Student: The target is an SMI1 / KNR4 family protein from an unclassified Micromonospora.

Target sequence: MLSGELVERLEKAVGRYGAGIPSPPAETVAALATVGVLPTPDYVEFVARFGGCYVGMPVYGLRNSHLLEAVSCVDLTLRYRRDGWPGTGTGLVIAIDGTGDPIVLDADGVIRRPEHDSATSTVLAPSFHALLDRYVDDWAG

Starting binder: MTPEEREEVVKAFIKLAVQGGRIAYEVMRAYYRRHPDSPLGRLLRQYFNPEPPPPRFTEEEQERLAEEMAEVLAAYQRAVEEARR

Predicted structure:
């Protein structure tokens, strides 16, 4: 679950950049099941509150704000799996970095960025909550 | 630049960074190589490698950041037009 303090910061960022279309938790769980992913409660809560949106980093949901590509996290995950990107076979792609590398919410809840050309991944955060806590845009004051 | 104009430039730049593809990547990378320590240079490092947290900016730096973002948006548009010829 997202802490109240983080939710307040997220609400400010969403007010600045725009929300996506919120998805009820049952819809999110069902959609992610189609790609074999059991989502963590904090990601489900994020999508239920805000949809996919930019909050200091992009976070893809089922239906995203206009700042993000019009592709669901499910379809984004399938794209990387079809391309054979290592480390995308069992988790959910929730973002893309500036070089096109996927940011994956793995089954253990850890956020990783798998390398295209090797079997290695960078751990970006121990959880989705921790990822957001690190990257939420509050650089104005 | 008015606060409203600054916010529109920032949103346009974010859309570029998220959706602008190879041309946007190359324009932003060229800018980063020329100005790695400017406000936008520091932000671009984070966008290319999200392991570091995003930087925080003073009000003066936020104005400079928006000006730099506008410059990069213009360079991107020129690169897109050149690619279409």
């Amino acid at each position: 679950m997202l802490s109240g303090e983080l939710v307040e910061r997220l609400e400010k960022a969403v007010g600045r950049y725009g929300a996506g279309i919120p998805s009820p938790p049952a819809e999110t769980v069902a959609a992610l099941a189609t790609v074999g992913v059991l989502p963590t409660p904090d990601y489900v809560e994020f999508v239920a509150r805000f949809g996919g949106c930019y909050v200091g980093m992009p976070v893809y949901g089922l239906r995203n704000s206009h700042l993000l590509e019009a592709v669901s996290c499910v379809d984004l995950t399938l794209r990387y799996r079809r391309d054979g990107w290592p480390g995308t076979g069992t988790g959910l792609v929730i973002a893309i970095d500036g070089t096109g590398d996927p940011i994956v919410l793995d089954a253990d809840g850890v956020i990783r960025r798998p390398e295209h050309d090797s079997a290695t991944s960078t751990v970006l955060a121990p959880s989705f909550h921790a990822l957001l806590d690190r990257y939420v845009d509050d650089w104005a004051g | 630049m008015t606060p409203e104009e600054r916010e529109e430039v920032v949103k346009a730049f974010i859309k570029l960074a998220v959706q602008g593809g190879r041309i946007a990547y190359e324009v932003m990378r060229a800018y980063y190589r020329r100005h790695p320590d400017s406000p936008l240079g520091r932000l671009l490092r984070q966008y290319f490698n999200p392991e570091p947290p995003p930087p925080r900016f003073t009000e003066e730096e936020q104005e400079r950041l928006a000006e730099e973002m506008a410059e990069v948006l213009a360079a991107y548009q020129r690169a897109v037009e050149e690619a279409r010829r």

Tutor: None of these binders has been made or tested, so all structures and outcomes are predictions.

Student: The first candidate is E51->K. What does that swap do?

Tutor: Binder E51 sits in a loop and just grazes target R134 and Y135. With lysine there, the design ranks far worse than the start, which remains our baseline. No reliable placement on the target emerges. Turning a negative charge positive beside an arginine may cause repulsion.

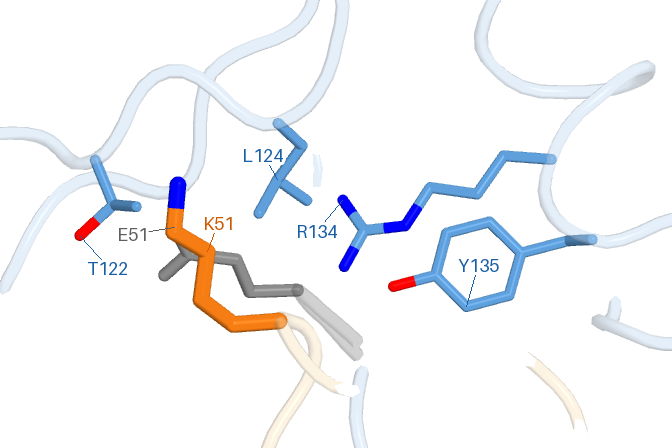
E51->K near target T122, L124, R134 and Y135, with the old side chain gray, the new one orange and target residues blue. Throughout, dashed lines are the polar contacts of just the one model drawn; the discussion ignores those that don't recur across predictions.

Student: What about E7->G + P54->K + F57->W?

Tutor: In the binder's first helix, E7 forms a salt bridge with target R16. In the loop, P54 rests on target Y135, while F57 lies against target W139 and shares a backbone hydrogen bond with it. The candidate ranks worse and is dropped. Its position on the target is uncertain. Glycine cannot keep the salt bridge, lysine loosens the backbone and tryptophan needs more room, but their effects cannot be separated.

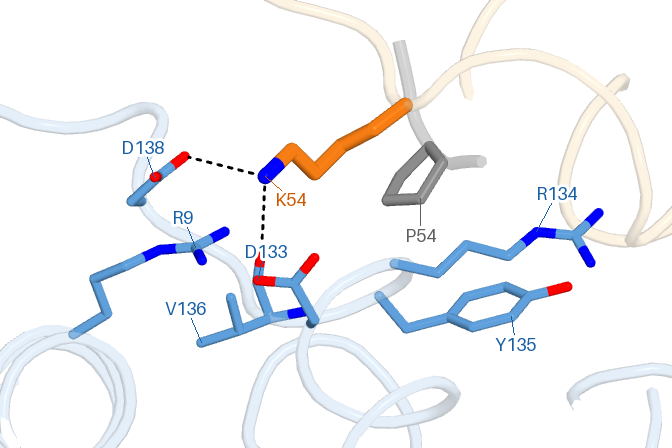
P54->K with target R9, D133, R134, Y135, V136 and D138.

Student: And K11->Q + Y47->F + E51->K?

Tutor: Binder K11, in the first helix, hydrogen-bonds to the backbone of target R16. Y47, in the third helix, brushes target G98, and E51 grazes target R134 and Y135. This combination is inferior by the score, so the baseline stays. There is no dependable pose to inspect. E51->K is a suspect because it hurts alone, while the other swaps remain unjudged.

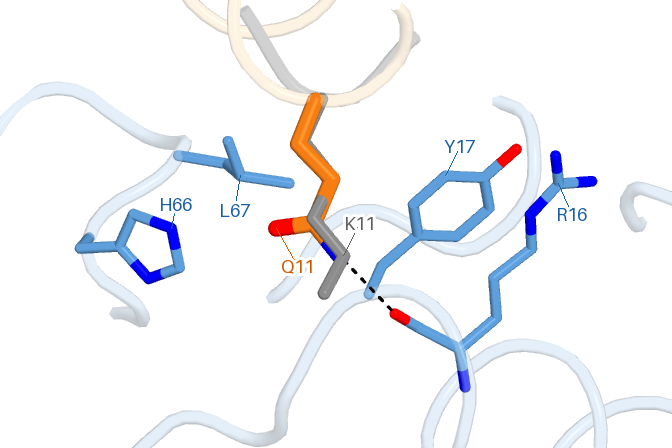
K11->Q with target R16, Y17, H66 and L67.

Student: How does L65->F fare?

Tutor: L65, in the binder's fourth helix, nestles against target W139. Phenylalanine ranks far worse and is not kept. The prediction cannot settle on a bound arrangement. Both side chains are hydrophobic, so the likely trouble is fitting a larger, rigid ring into leucine's space.

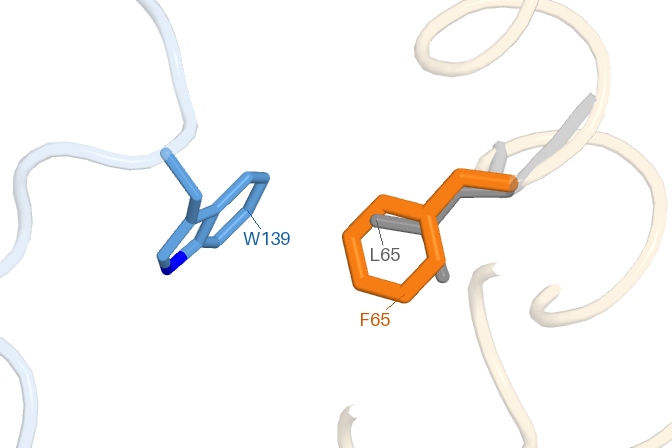
L65->F beside target W139.

Student: What happens with P54->L?

Tutor: This replaces the binder's loop proline that rests on target Y135. The ranking is about the same, and the baseline keeps proline. Leucine holds the same contact, and binder L43 now meets target W139. Apparently either nonpolar side chain can cover the tyrosine.

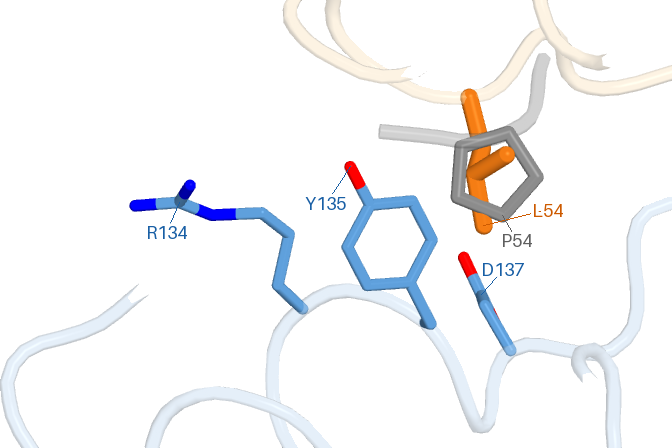
P54->L with target R134, Y135 and D137.

Student: What does K11->L do?

Tutor: It removes the first-helix lysine that bonds to the backbone of target R16. This candidate ranks better and becomes the baseline. Binder L11 lies against target Y17, and binder E7 adds packing against target R16, although binder V10 loses its contact with target W139. Nonpolar contact with the tyrosine ring is probably worth more than a hydrogen bond for which water competes.

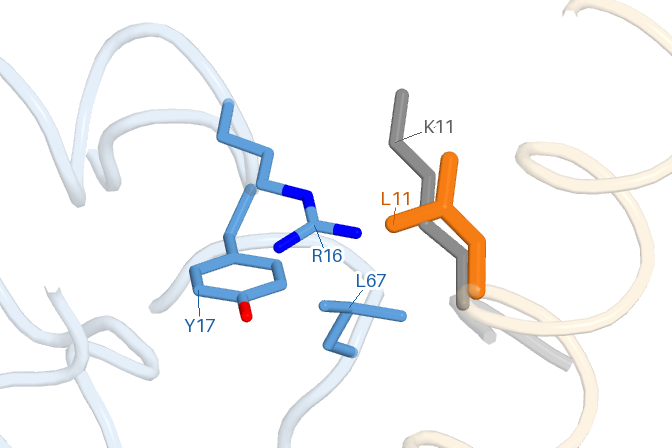
K11->L with target R16, Y17 and L67.

Student: With L11 in place, how about E51->A?

Tutor: Here the binder's loop glutamate only skims target T122, L124 and R134. Alanine is far inferior by the score, so E51 stays. The backbone of A51 gains a hydrogen bond to target Y135, so the contacts do not explain the drop. Perhaps the loop benefits from a negative charge near the target's arginines even without close contact.

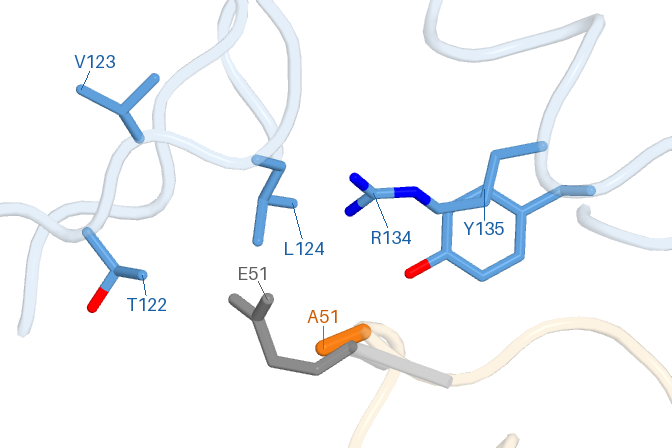
E51->A with target T122, V123, L124, R134 and Y135.

Student: And Q62->E?

Tutor: Binder Q62, in the fourth helix, lightly touches target W139 and A140. The swap ranks far worse and is discarded. The binder shifts, E62 forms a salt bridge with target R49, and target Y135 loses both its hydrogen bond to the backbone of binder P50 and its packing with binder P54. The new charge may favor a different placement at the expense of those loop contacts.

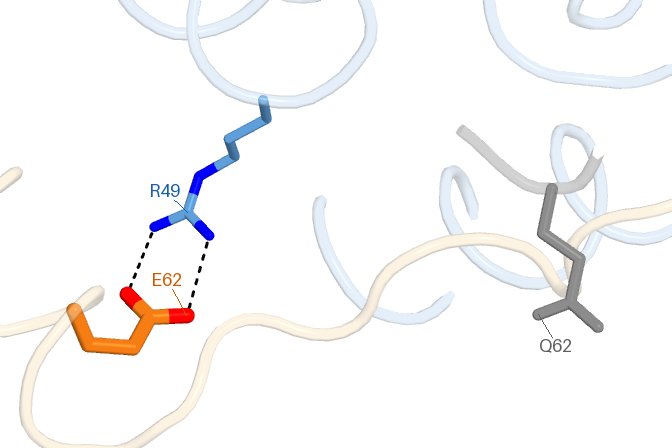
Q62->E with target R49, showing the old binder laid onto the new pose.

Student: What comes of F48->Q?

Tutor: F48, in the binder's third helix, has only glancing contact with target G98 and R113. Glutamine ranks worse, leaving the baseline unchanged. Q48 barely reaches target T99. Binder V10 regains packing with target W139, and binder F57 regains its backbone bond there, but packing is lost between binder Q19 and target E69 and between binder Y47 and target G98. The ring may help seat the binder despite making little direct contact.

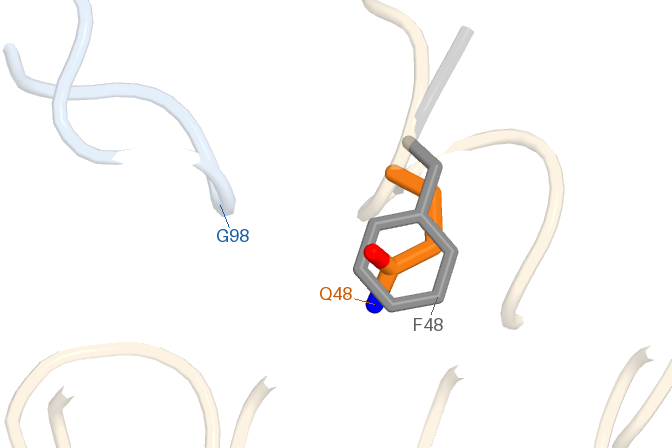
F48->Q beside target G98.

Student: How does L11->F compare?

Tutor: Binder L11 lies against target Y17 from the first helix. With phenylalanine the design ranks far worse, so leucine stays. No trustworthy pose is found. As at binder position 65, the site seems to suit leucine's size and shape, and hydrophobicity alone is not enough.

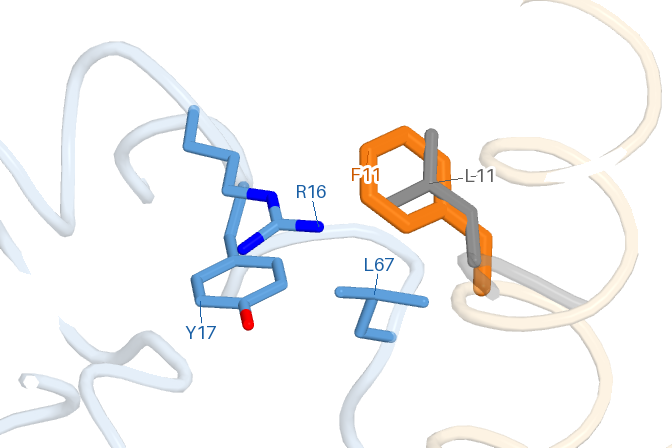
L11->F with target R16, Y17 and L67.

Student: What about P52->Y?

Tutor: Binder P52 is a loop residue with no consistent target contact. The candidate is far superior by the score and becomes the baseline. Y52 only brushes target Y135, while binder Y47 gains packing against target D97. Those modest changes hardly explain so large a gain. Replacing proline may free the loop to sit more favorably.

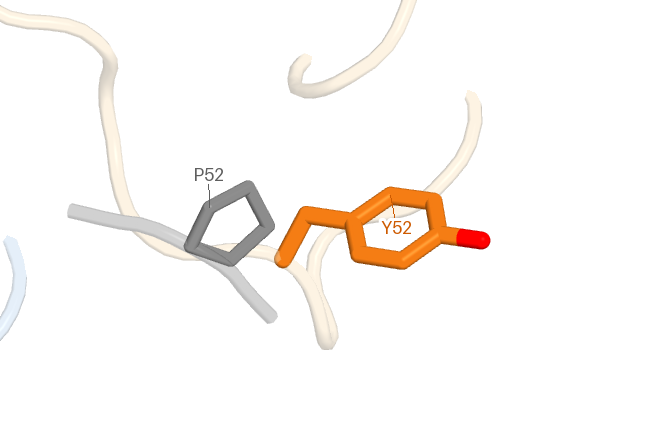
P52->Y, with no target residue close enough to be drawn.

Student: From there, what does Y47->H + E51->A + P53->D do?

Tutor: In this baseline, binder Y47 in the third helix touches target D97 and G98 and makes a backbone-to-backbone hydrogen bond with G98. In the binder's loop, E51 has a salt bridge with target R113, and P53 has no lasting contact. Together the swaps rank better, and all three enter the baseline.

H47 keeps both interactions with target G98, the A51 backbone hydrogen-bonds to target R134, and D53 forms a salt bridge with that same arginine. Binder N49 also gains a hydrogen bond to target R113, and binder V18 meets target Y54.

Student: Why is E51->A acceptable now?

Tutor: Possibly D53 supplies the negative charge that the loop gives up at position 51. But binder Y52 and H47 also change the setting, so no single swap can take the credit.

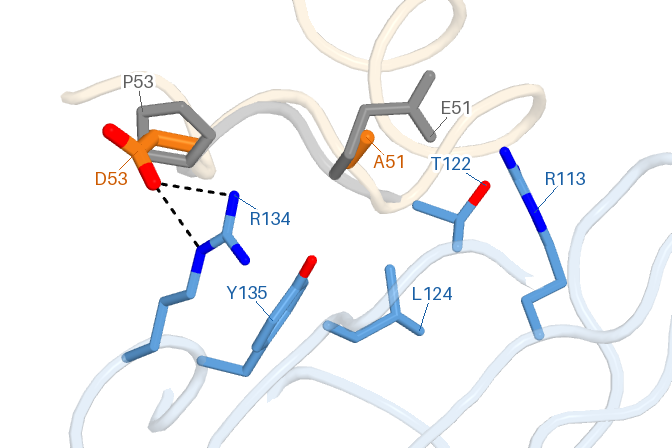
E51->A + P53->D with target R113, T122, L124, R134 and Y135.

Student: How about I14->G + F48->Y + Q62->S?

Tutor: Binder I14, in the first helix, sits against target Y17, Y54 and W139. Binder F48 now covers target G98 and T99, while binder Q62 touches target A140 and hydrogen-bonds to the backbone of target G141. The result is far inferior by the score, and none of it is kept. The binder has no convincing placement. Glycine is a plausible culprit, since it removes a hydrophobic side chain and tends to weaken helices, but the other swaps could contribute.

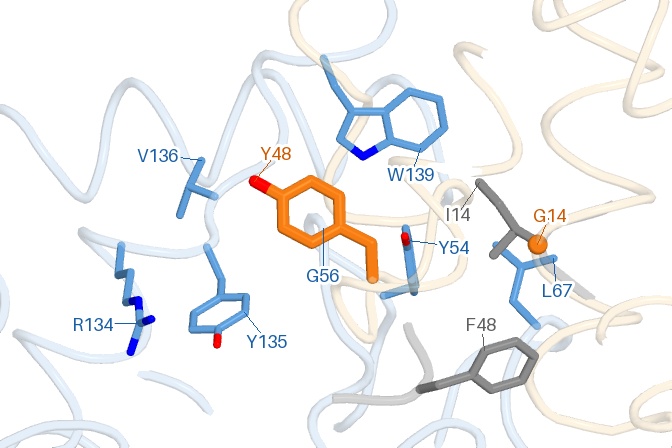
F48->Y + I14->G with target Y54, G56, L67, R134, Y135, V136 and W139, showing the variant laid onto the earlier design's pose.

Student: And Q62->L alone?

Tutor: That replaces the same fourth-helix glutamine, which meets target A140 and G141. The two designs rank about level, and Q62 stays. Leucine still touches A140 but lacks the hydrogen bond, and binder Q46 loses contact with target Y135. The bond therefore looks dispensable, which suggests that glutamate's problem at this position is its charge.

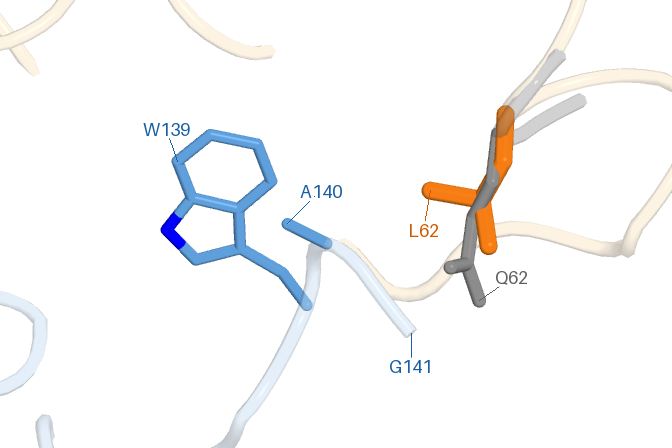
Q62->L with target W139, A140 and G141.

Student: What does A51->L change?

Tutor: Binder A51 bonds to target R134 through the loop backbone. The ranking hardly moves, so alanine remains. Leucine preserves that bond and adds packing against target T122 and L124. A backbone bond can survive a side-chain swap, and the added contact may be too peripheral to matter.

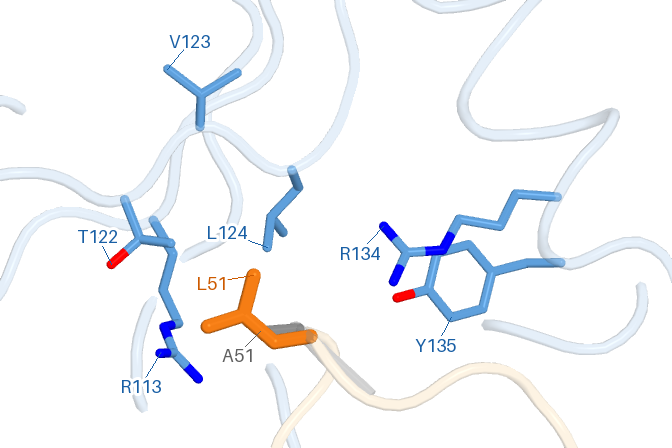
A51->L with target R113, T122, V123, L124, R134 and Y135.

Student: And A74->L?

Tutor: A74, in the binder's fourth helix, makes no persistent contact with the target. This candidate is roughly equal by the score and is not adopted. Leucine finds no steady partner either, probably because the position lies outside the interface.

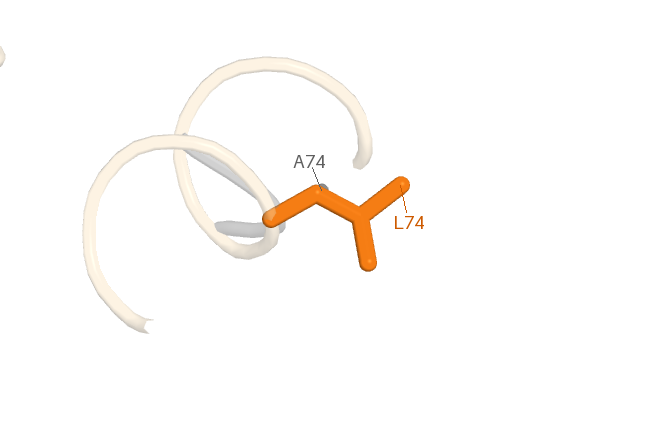
A74->L, with no target residue near enough to be shown.

Student: Which design is best overall?

Tutor: The one carrying K11->L + Y47->H + E51->A + P52->Y + P53->D. It ranks far better than the start, and its interface is predicted with confidence.

Final binder: MTPEEREEVVLAFIKLAVQGGRIAYEVMRAYYRRHPDSPLGRLLRQHFNPAYDPPRFTEEEQERLAEEMAEVLAAYQRAVEEARR

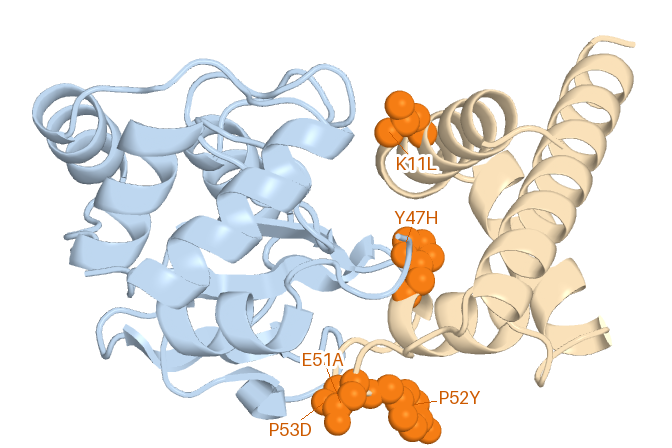
The whole final complex, with the target pale blue, the binder pale orange and side chains that differ from the start as orange spheres.

Student: So what does this target want from a binder?

Tutor: The predictions favor an aliphatic face on the binder's first helix, where L11, I14 and V18 together cover target Y17, Y54, P58 and L68. Polar residues flank it: binder E7 pairs with target R16, and binder Q19 hydrogen-bonds to the backbone of target H66, L67 and L68. Target W139 is surrounded by hydrophobic side chains, namely binder I14, L43, F57, L65 and M69. Several of these positions are never varied alone, so their roles rest on the modelled contacts.

Binder H47 and F48 lie over the target loop at G98 and T99. Binder P50 fits among target D97, I103, R113, L124 and Y135, while binder N49 and D53 engage target R113 and R134, respectively. In this binder loop, the predictions favor tyrosine over proline at 52 and seem to favor keeping an acidic residue. Alanine and leucine serve equally at 51 in the final setting, as do glutamine and leucine at 62 in the fourth helix.

On the binder, they argue against phenylalanine at 11 or 65, glutamine at 48, glutamate at 62, and removing the acid at 51 as a lone swap.